Computed mutation trials on a minibinder for a DUF4440 domain-containing protein

Target, DUF4440 domain-containing protein from Hyphomicrobiales (possibly one domain of a longer chain): MTSTLLDIARQEIVELHEFFVRWFVDDGSPAPDFSRFEKAMAADMTMIPPEGVILDRAAVVEHVRSARGKVAGDFSITIEDVWSAYEDQNSILACYVEVQWRNGQWSRRRSSVLLSKNSSAPLGIEWRHLHETWLQAPNASQAV
Starting binder, a 92-residue minibinder: MKELTNFNLQPVYAAIYFNQPDFEDEEDQEDMADLAVKGAKKVKKEDLEKYFEAFESLVSKLLERFNPGDKKQKKGFDKLMKKVEKRLKEEQ

In silico complex, binder last:
């Protein structure tokens, strides 16, 4: 039985965010291999964070690289509600919610990502374009 | 953001978005000041004051986004602005 493109996309989204948690927090364990993230980014990938800035691949990759161990070990990410807004033979526009706990604050992003097949990528699928919006921006006054 | 269309401040935005610097921390202040000065190298001297205002406006908005009402972070932000202003004046 063959995994669907949505199943692969869900796995990629979850795995990449597991990489981020292991990468940003230095708990004394060996750092994960940065190439897992870097090889998943398409050569022409772009990202739009919630503030509407357009970041190219170099900006994304270099800032993630420089952020190793910058978060004190109170950081987690949960991926929710992955679904397909559009698919063709080679690509999927996947939508999901990213829930972060970081430095005593919850935040929630609704994200849309264009993922395309590329046999050179870690799971055979690469990130082409990511667009994020706030569902809940960070807020120091919230306890949950 | 208007600040991002007038000057190349995307690296400053990305640093705040991904790293969420502690504005009370001296090393983080110096790292941010370095980014500000690096971005100023392609700005004409006559525009450096406008560039500084754009940098201040961007960072202030993001500070409020990520640290609403935090007086200690605001004080660190003020120290950062003085460092950047001094270093940009040295470019003149």
């Amino acid at each position: 039985m063959t995994s669907t493109l949505l199943d692969i996309a869900r796995q990629e989204i979850v795995e990449l965010h597991e990489f981020f948690v292991r990468w940003f927090v230095d708990d004394g364990s060996p750092a994960p291999d940065f190439s897992r993230f870097e090889k998943a980014m398409a050569a022409d990938m772009t990202m739009i964070p919630p503030e509407g800035v357009i970041l190219d691949r170099a900006a994304v990759v270099e800032h993630v690289r420089s952020a190793r161990g910058k978060v004190a070990g109170d950081f987690s990410i949960t991926i929710e509600d992955v679904w397909s807004a559009y698919e063709d033979q080679n690509s999927i526009l996947a939508c999901y919610v990213e829930v972060q706990w970081r430095n005593g604050q919850w935040s929630r992003r609704r994200s849309s990502v264009l993922l395309s097949k590329n046999s050179s990528a870690p799971l055979g699928i690469e990130w082409r374009h990511l667009h994020e919006t706030w569902l809940q921006a960070p807020n120091a006054s919230q306890a949950v | 953001m208007k600040e991002l269309t007038n000057f190349n401040l995307q690296p400053v935005y990305a640093a705040i978005y991904f790293n969420q610097p502690d504005f009370e921390d001296e090393e983080d202040q110096e790292d941010m000041a370095d980014l500000a000065v690096k971005g100023a190298k392609k700005v004409k001297k006559e525009d450096l004051e406008k560039y500084f205002e754009a940098f201040e406006s961007l960072v202030s908005k993001l500070l409020e986004r990520f640290n609403p009402g935090d007086k200690k972070q605001k004080k660190g932000f003020d120290k950062l602005m003085k460092k950047v202003e001094k270093r940009l004046k040295e470019e003149q």

The target surface considered here has four parts. One helix offers A59, V60, E62, H63, V64, S66 and A67, with F24 nearby on another helical stretch. The loop from P49 to D56 mixes prolines and greasy residues with two acids, E51 and D56. Strands contribute M47, R102, Q105, R109, E132 and W134, and the loop residues K70, A137, P138 and N139 complete the patch. All structures and binding effects described below come from computation; none has been measured in a laboratory.

The starting binder has no reliable modelled placement on the target, so its contacts cannot be listed. Each trial is compared with the running best, which at first is this starting binder.

Trial 1 makes the mutation Y13M, in the binder's first helix. It trades an aromatic ring with a hydroxyl for a flexible, nonpolar chain. What Y13 touches is unknown at this stage. The variant is inferior by the score, and the running best stays as it is. M13 has no dependable placement either, so the contacts offer no explanation.

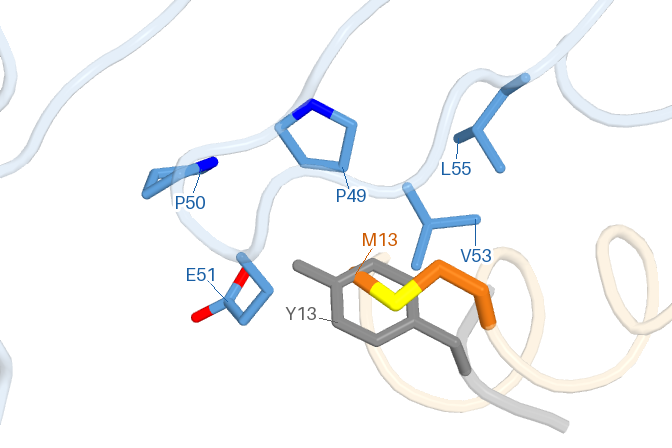
Close-up of Y13M, with the old side chain in gray, the new one in orange and the target's P49, P50, E51, V53 and L55 in blue. Here and below, any dashes link polar atoms that lie close in one sampled model; the text counts only contacts that most of the models share.

Trial 2 combines F18T, in the first helix, with F66R, in the third. Both replace a large aromatic side chain, one with a small polar group and the other with a positive charge. The old contacts are again unknown. The pair is predicted to destabilize the complex, and the running best is kept. The model is still too uncertain to assign contacts, but losing two greasy rings at once may be part of the reason.

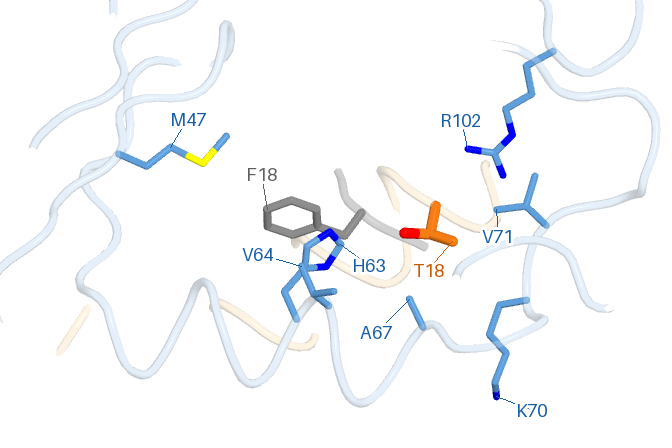
Close-up of F18T, with the target's M47, H63, V64, A67, K70, V71 and R102 drawn.

Trial 3 is P11H, near the start of the first helix. The proline has no assignable contacts, and its side chain cannot hydrogen-bond. Here the score shows a large predicted gain, and P11H is carried forward. The binder now has a confident modelled placement, in which H11 lies against the target's A59 and hydrogen-bonds to H63. A likely reason is that histidine offers both a ring and polar groups where proline has only a small nonpolar one.

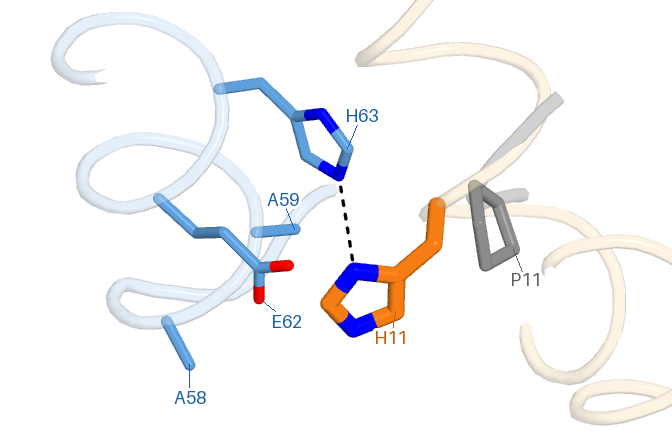
Close-up of P11H beside the target's A58, A59, E62 and H63.

Trial 4 joins N6K, in the loop before the first helix, to E64D, in the third helix. N6 rests against the target's I54 and its side chain hydrogen-bonds to that residue's backbone; E64 only grazes N139. The score is essentially unchanged, so the running best stays. Neither K6 nor D64 keeps a steady contact with the target, which suggests that the modelled N6 contacts add little, though a pair cannot settle it.

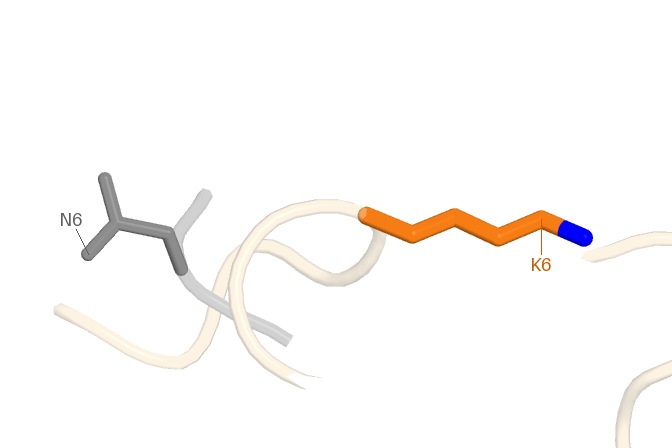
Close-up of N6K, the old binder laid onto the new pose, with no target residue close enough to be drawn.

Trial 5 pairs Q20R, in the loop after the first helix, with E90K, in the last helix. Q20 lies against the target's R102, while E90 has no steady contact. The pair is superior by the score and becomes the running best. R20 still lies against R102, but its positive charge now sits close to both R102 and R109, which would normally count against it. K90 remains out of contact. The contacts do not explain the gain, nor show which mutation brings it.

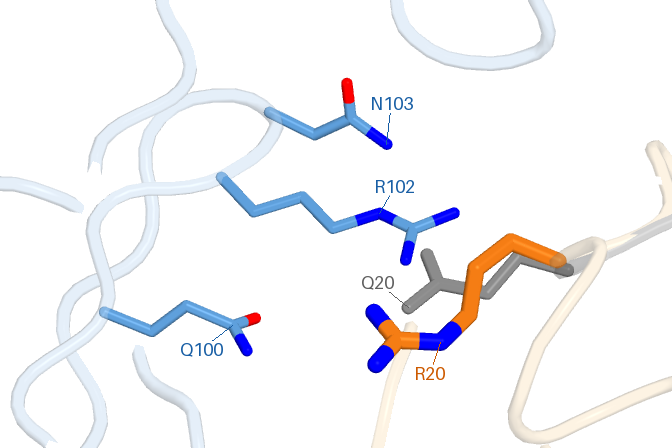
Close-up of Q20R, with the target's Q100, R102 and N103 drawn.

Trial 6 tests A14L alone. A14, in the first helix, is a small residue set against the target's L55, A59 and H63. The predicted loss is large, and A14L is dropped. The confident placement disappears with it. Leucine is greasy like alanine but bulkier, so the likely problem is size: there seems to be little spare room here.

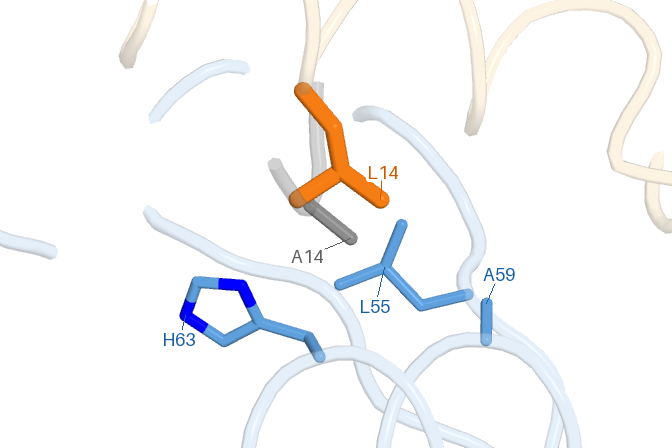
Close-up of A14L near the target's L55, A59 and H63.

Trial 7 brings together Y17A and N19G, both in the first helix. Y17 lies against the target's M47, P49 and P50 and hydrogen-bonds to R109 and E132. N19 touches A67, and its side chain hydrogen-bonds to S66 and to the backbones of H63 and A67. This double change is predicted to destabilize the complex strongly, and the running best remains. No reliable placement survives. Both mutations remove side chains able to hydrogen-bond, a probable cause, but their shares cannot be separated.

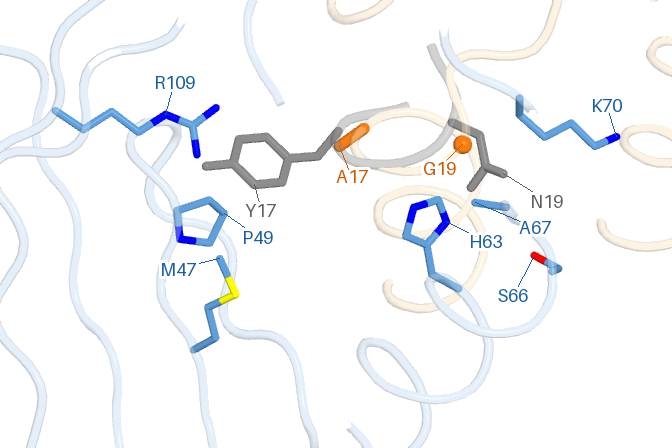
Close-up of Y17A and N19G, with the target's M47, P49, H63, S66, A67, K70 and R109 drawn.

Trial 8 pairs Y13L with F18Y. Y13 lies against the target's P49, E51, V53 and L55 and hydrogen-bonds to E51. F18 sits among M47, V60, H63 and V64. By the score the pair is far inferior, and it is not kept. The confident placement is lost. Y13L removes a ring and its hydroxyl, while F18Y adds a hydroxyl in a mostly greasy setting; either could contribute.

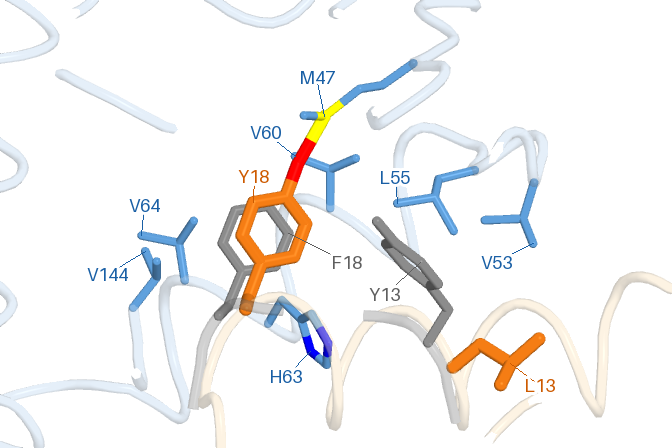
Close-up of F18Y and Y13L, with the target's M47, V53, L55, V60, H63, V64 and V144 drawn.

Trial 9 introduces two arginines, A14R in the first helix and L58R in the third. A14 lies against the target's L55, A59 and H63, and L58 against V53. The outcome is a large predicted loss, so neither mutation is kept. The model no longer places the binder with confidence. A14R puts a long, charged chain where a small one sits, which fits the result for A14L, though L58R may also do harm.

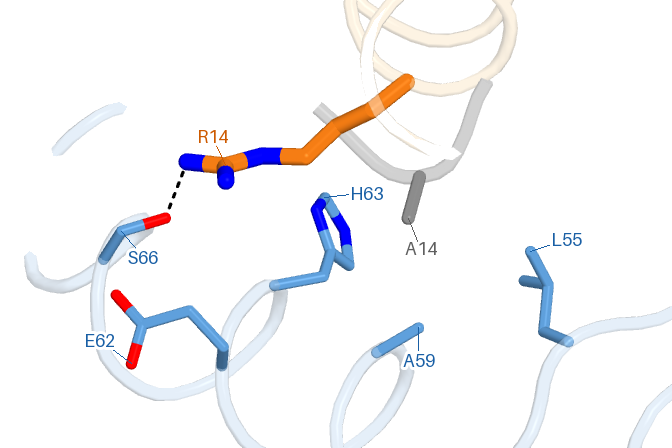
Close-up of A14R near the target's L55, A59, E62, H63 and S66.

Trial 10 combines H11K with K90E. H11 lies against the target's A59 and hydrogen-bonds to H63; K90 has no steady contact. The complex is predicted to be strongly destabilized, and the running best stands. Its confident placement goes too. Lysine can hydrogen-bond but lacks histidine's ring, a possible reason, while K90E also restores the starting residue at position 90, so the blame may be shared.

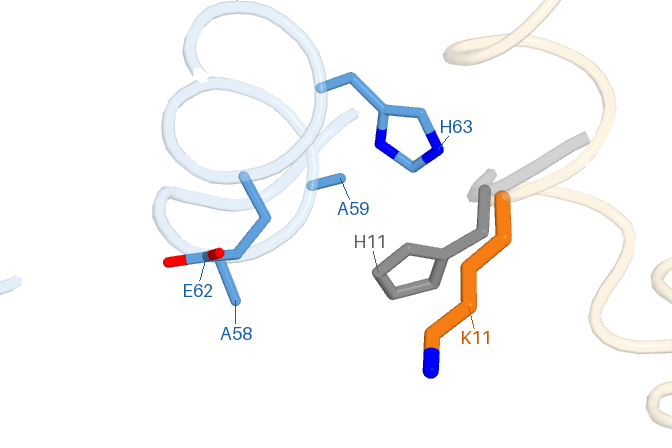
Close-up of H11K beside the target's A58, A59, E62 and H63.

Trial 11 is Y13F, which removes only the tyrosine's hydroxyl. Y13 touches the target's P49, E51, V53 and L55 and hydrogen-bonds to E51. The phenylalanine version is inferior by the score, and Y13 stays. F13 keeps all four packing contacts but not the hydrogen bond, and the backbone of H11 gains one to H63. The lost bond to E51 is the likely cost.

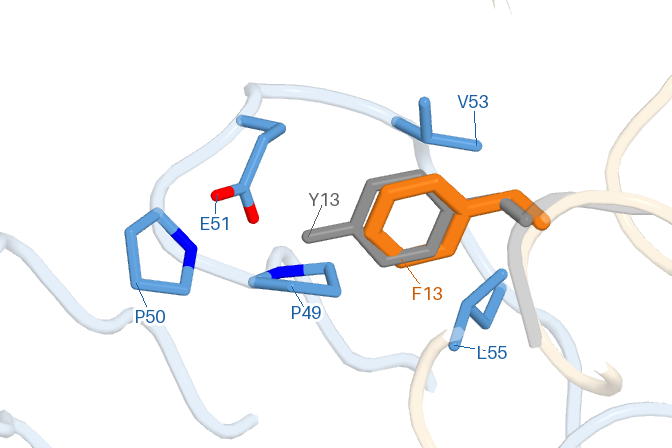
Close-up of Y13F, with the target's P49, P50, E51, V53 and L55 drawn.

Trial 12 couples Q10E, in the first helix, with R65N, in the third. Q10 lies against the target's L55 and A59, and its side chain hydrogen-bonds to D56, both side chain and backbone. R65 forms a salt bridge with E51 and rests on W134, A137 and P138. A large predicted loss follows, and the running best is unchanged. E10 now sits near the like-charged D56, and N65 merely grazes N139. Both the new repulsion and the lost salt bridge are plausible causes.

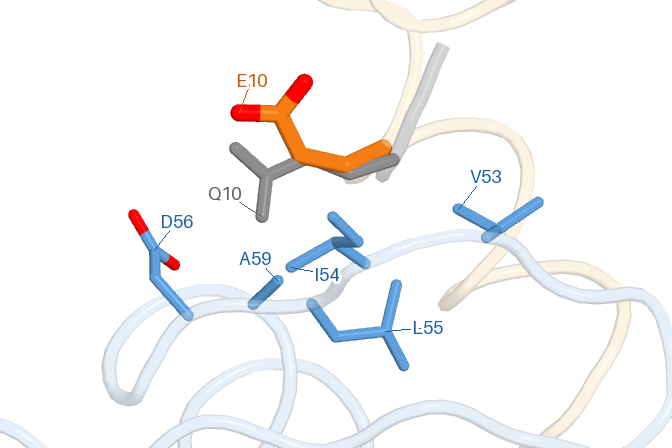
Close-up of Q10E, with the target's V53, I54, L55, D56 and A59 drawn.

Trial 13 joins L9F, just before the first helix, to E64D, in the third. Neither L9 nor E64 has a steady contact with the target. The pair is predicted to stabilize the complex and becomes the running best. F9 lightly touches V53, and D64 stays out of contact. Elsewhere, Y13 loses its contact with L55 and A14 its contact with A59, so the contacts do not account for the gain, and neither mutation can claim it.

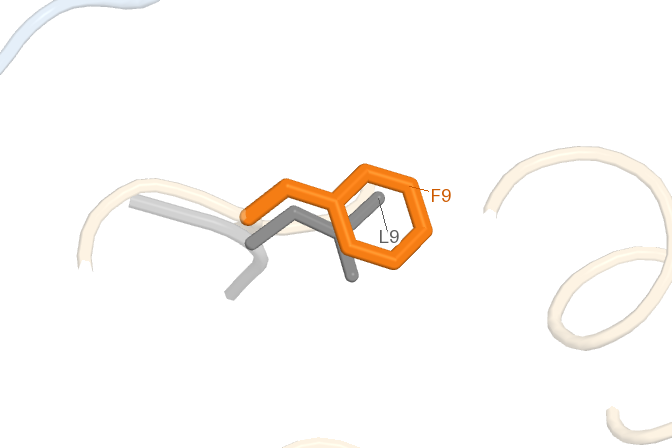
Close-up of L9F, with no target residue close enough to be drawn.

Trial 14 pairs T5E, in the leading loop, with Q10K. T5 has no steady contact. Q10 lies against the target's L55 and A59 and hydrogen-bonds to the side chain and backbone of D56. The result is inferior by the score, and the running best holds. K10 packs against D56 and forms a salt bridge with it, but loses L55 and A59. M1 and L4 gain contacts with E51 and V53, while N19 loses its bond to the backbone of H63. The new salt bridge evidently does not compensate.

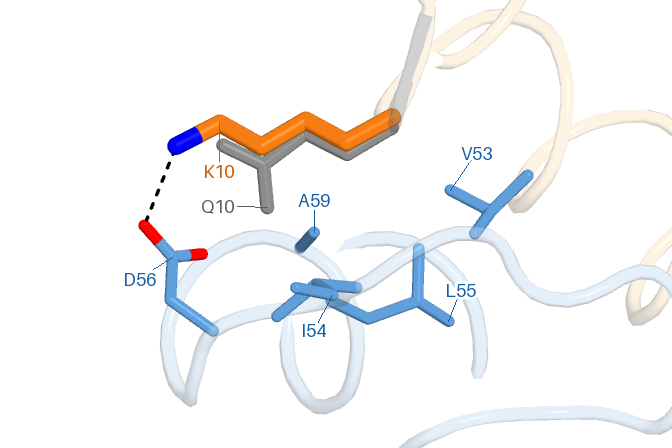
Close-up of Q10K from the trial with T5E, showing the target's V53, I54, L55, D56 and A59.

Trial 15 makes Q10K alone, so the same Q10 contacts with L55, D56 and A59 are at stake. It brings a predicted loss and is dropped. K10 keeps its packing on L55 and A59 and gains a salt bridge with D56; Y13 and A14 also regain contacts with L55 and A59, respectively. On paper this looks favorable, so the contacts leave the loss unexplained.

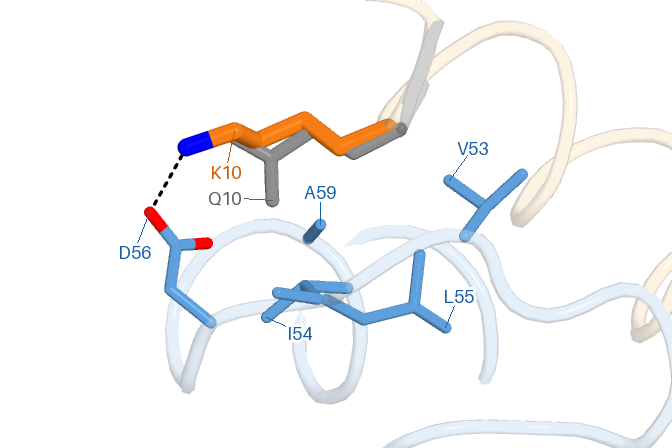
Close-up of Q10K made alone, with the target's V53, I54, L55, D56 and A59 drawn.

Trial 16 sets Q10K beside I16V, also in the first helix. Q10 has the contacts already described, and I16 has no steady contact with the target. The pair is far inferior by the score, and the running best stays. K10 touches L55, D56 and A59 and again pairs with D56; V16 touches nothing steadily. The drop is larger than for Q10K alone, which points to a cost from I16V that the contacts do not reveal.

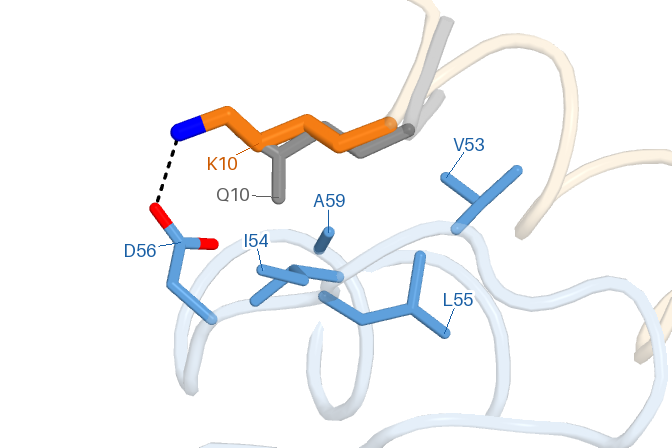
Close-up of Q10K from the trial with I16V, showing the target's V53, I54, L55, D56 and A59.

Trial 17 combines R20P with D64N. R20 lies against the target's R102, with R109 also near its charge; D64 has no steady contact. The pair is predicted to destabilize the complex and is set aside. P20 still touches R102, and the like-charge proximity is gone. N19, however, loses its hydrogen bonds to H63, S66 and A67 while gaining a contact with K70. Those lost bonds are a likely reason, though the pair leaves the source open.

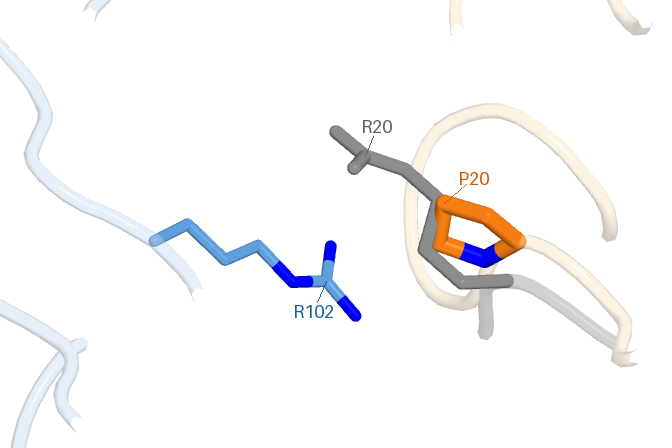
Close-up of R20P beside the target's R102.

Trial 18 is K61A, in the third helix. K61 makes only a light contact with the target's E51. Removing it gives a predicted loss, and K61 is kept. A61 has no steady contact, R20 moves out of range of R109's charge, and F66 loses its packing on W134. Losing a positive charge near the acidic E51 may contribute.

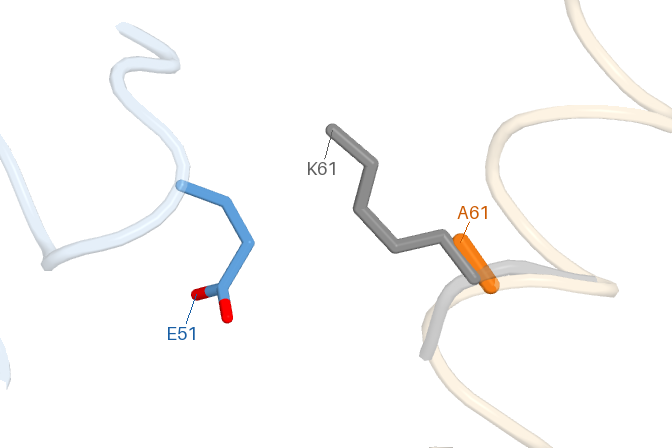
Close-up of K61A beside the target's E51.

Trial 19 pairs F9I with Y13L. F9 lightly touches the target's V53, while Y13 lies against P49, E51 and V53 and hydrogen-bonds to E51. The predicted loss is large, and the running best is retained. The model finds no reliable placement for this variant. Leucine cannot replace tyrosine's ring or its hydrogen bond, a likely factor, though F9I may add to the loss.

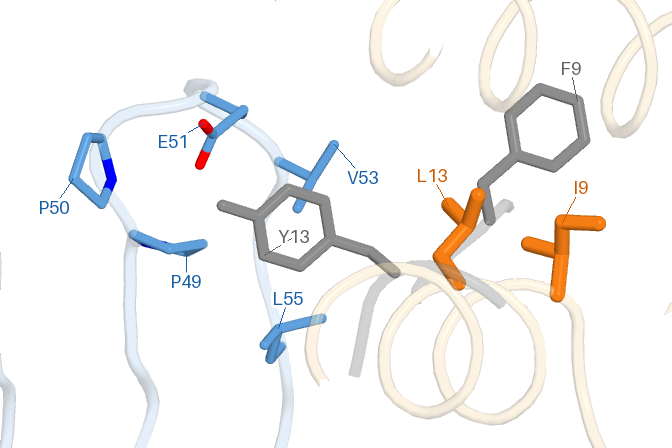
Close-up of Y13L and F9I, with the target's P49, P50, E51, V53 and L55 drawn.

The best design overall is the one from trial 13. It carries P11H, Q20R, E90K, L9F and E64D, and is predicted to be far superior to the starting binder, with a confident modelled interface.

Best design: MKELTNFNFQHVYAAIYFNRPDFEDEEDQEDMADLAVKGAKKVKKEDLEKYFEAFESLVSKLLDRFNPGDKKQKKGFDKLMKKVEKRLKKEQ

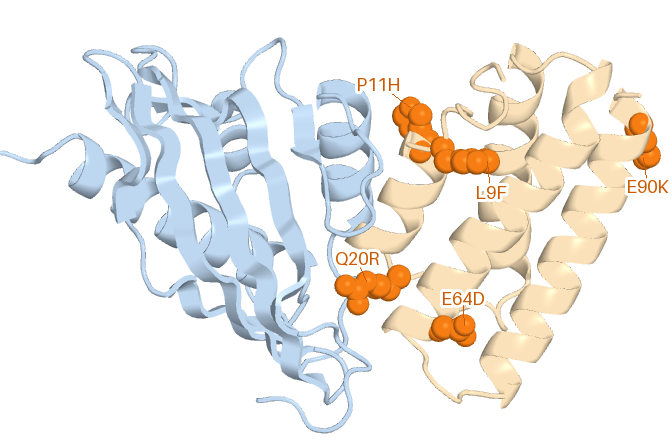
The whole final complex, target in pale blue and binder in pale orange, with the side chains that differ from the start as orange spheres.

What does this target want from a binder? The predictions favor a first helix that carries most of the interface, supported by the third. The clearest lessons come from mutations made alone. Position 11 favors histidine over proline, next to the target's A59 and H63. Position 13 favors tyrosine, whose ring rests on P49, E51 and V53 and whose hydroxyl matters, since phenylalanine scores lower. Position 14 favors a small residue: leucine alone is strongly disfavored, and arginine fares badly in a pair. Position 10 favors a neutral, polar glutamine near D56, as lysine scores lower even with a salt bridge. K61 is also worth keeping, despite its light contact.

Other positions rest on paired mutations or modelled contacts, so they deserve more caution. Y17 and N19 appear to supply hydrogen bonds to R109 and E132 and to the H63–A67 stretch. F18 suits the greasy pocket around M47, V60 and V64. R65 offers a positive charge to E51, while F66 rests on W134 and P138. Arginine at position 20 belongs to a favorable pair despite the nearby R102 and R109, so its own value is unsettled.

The predictions advise against bulk at position 14, a negative charge facing D56, and trading the first helix's aromatic or hydrogen-bonding side chains for small or purely greasy ones. They also show that a better-looking list of contacts does not guarantee a better score.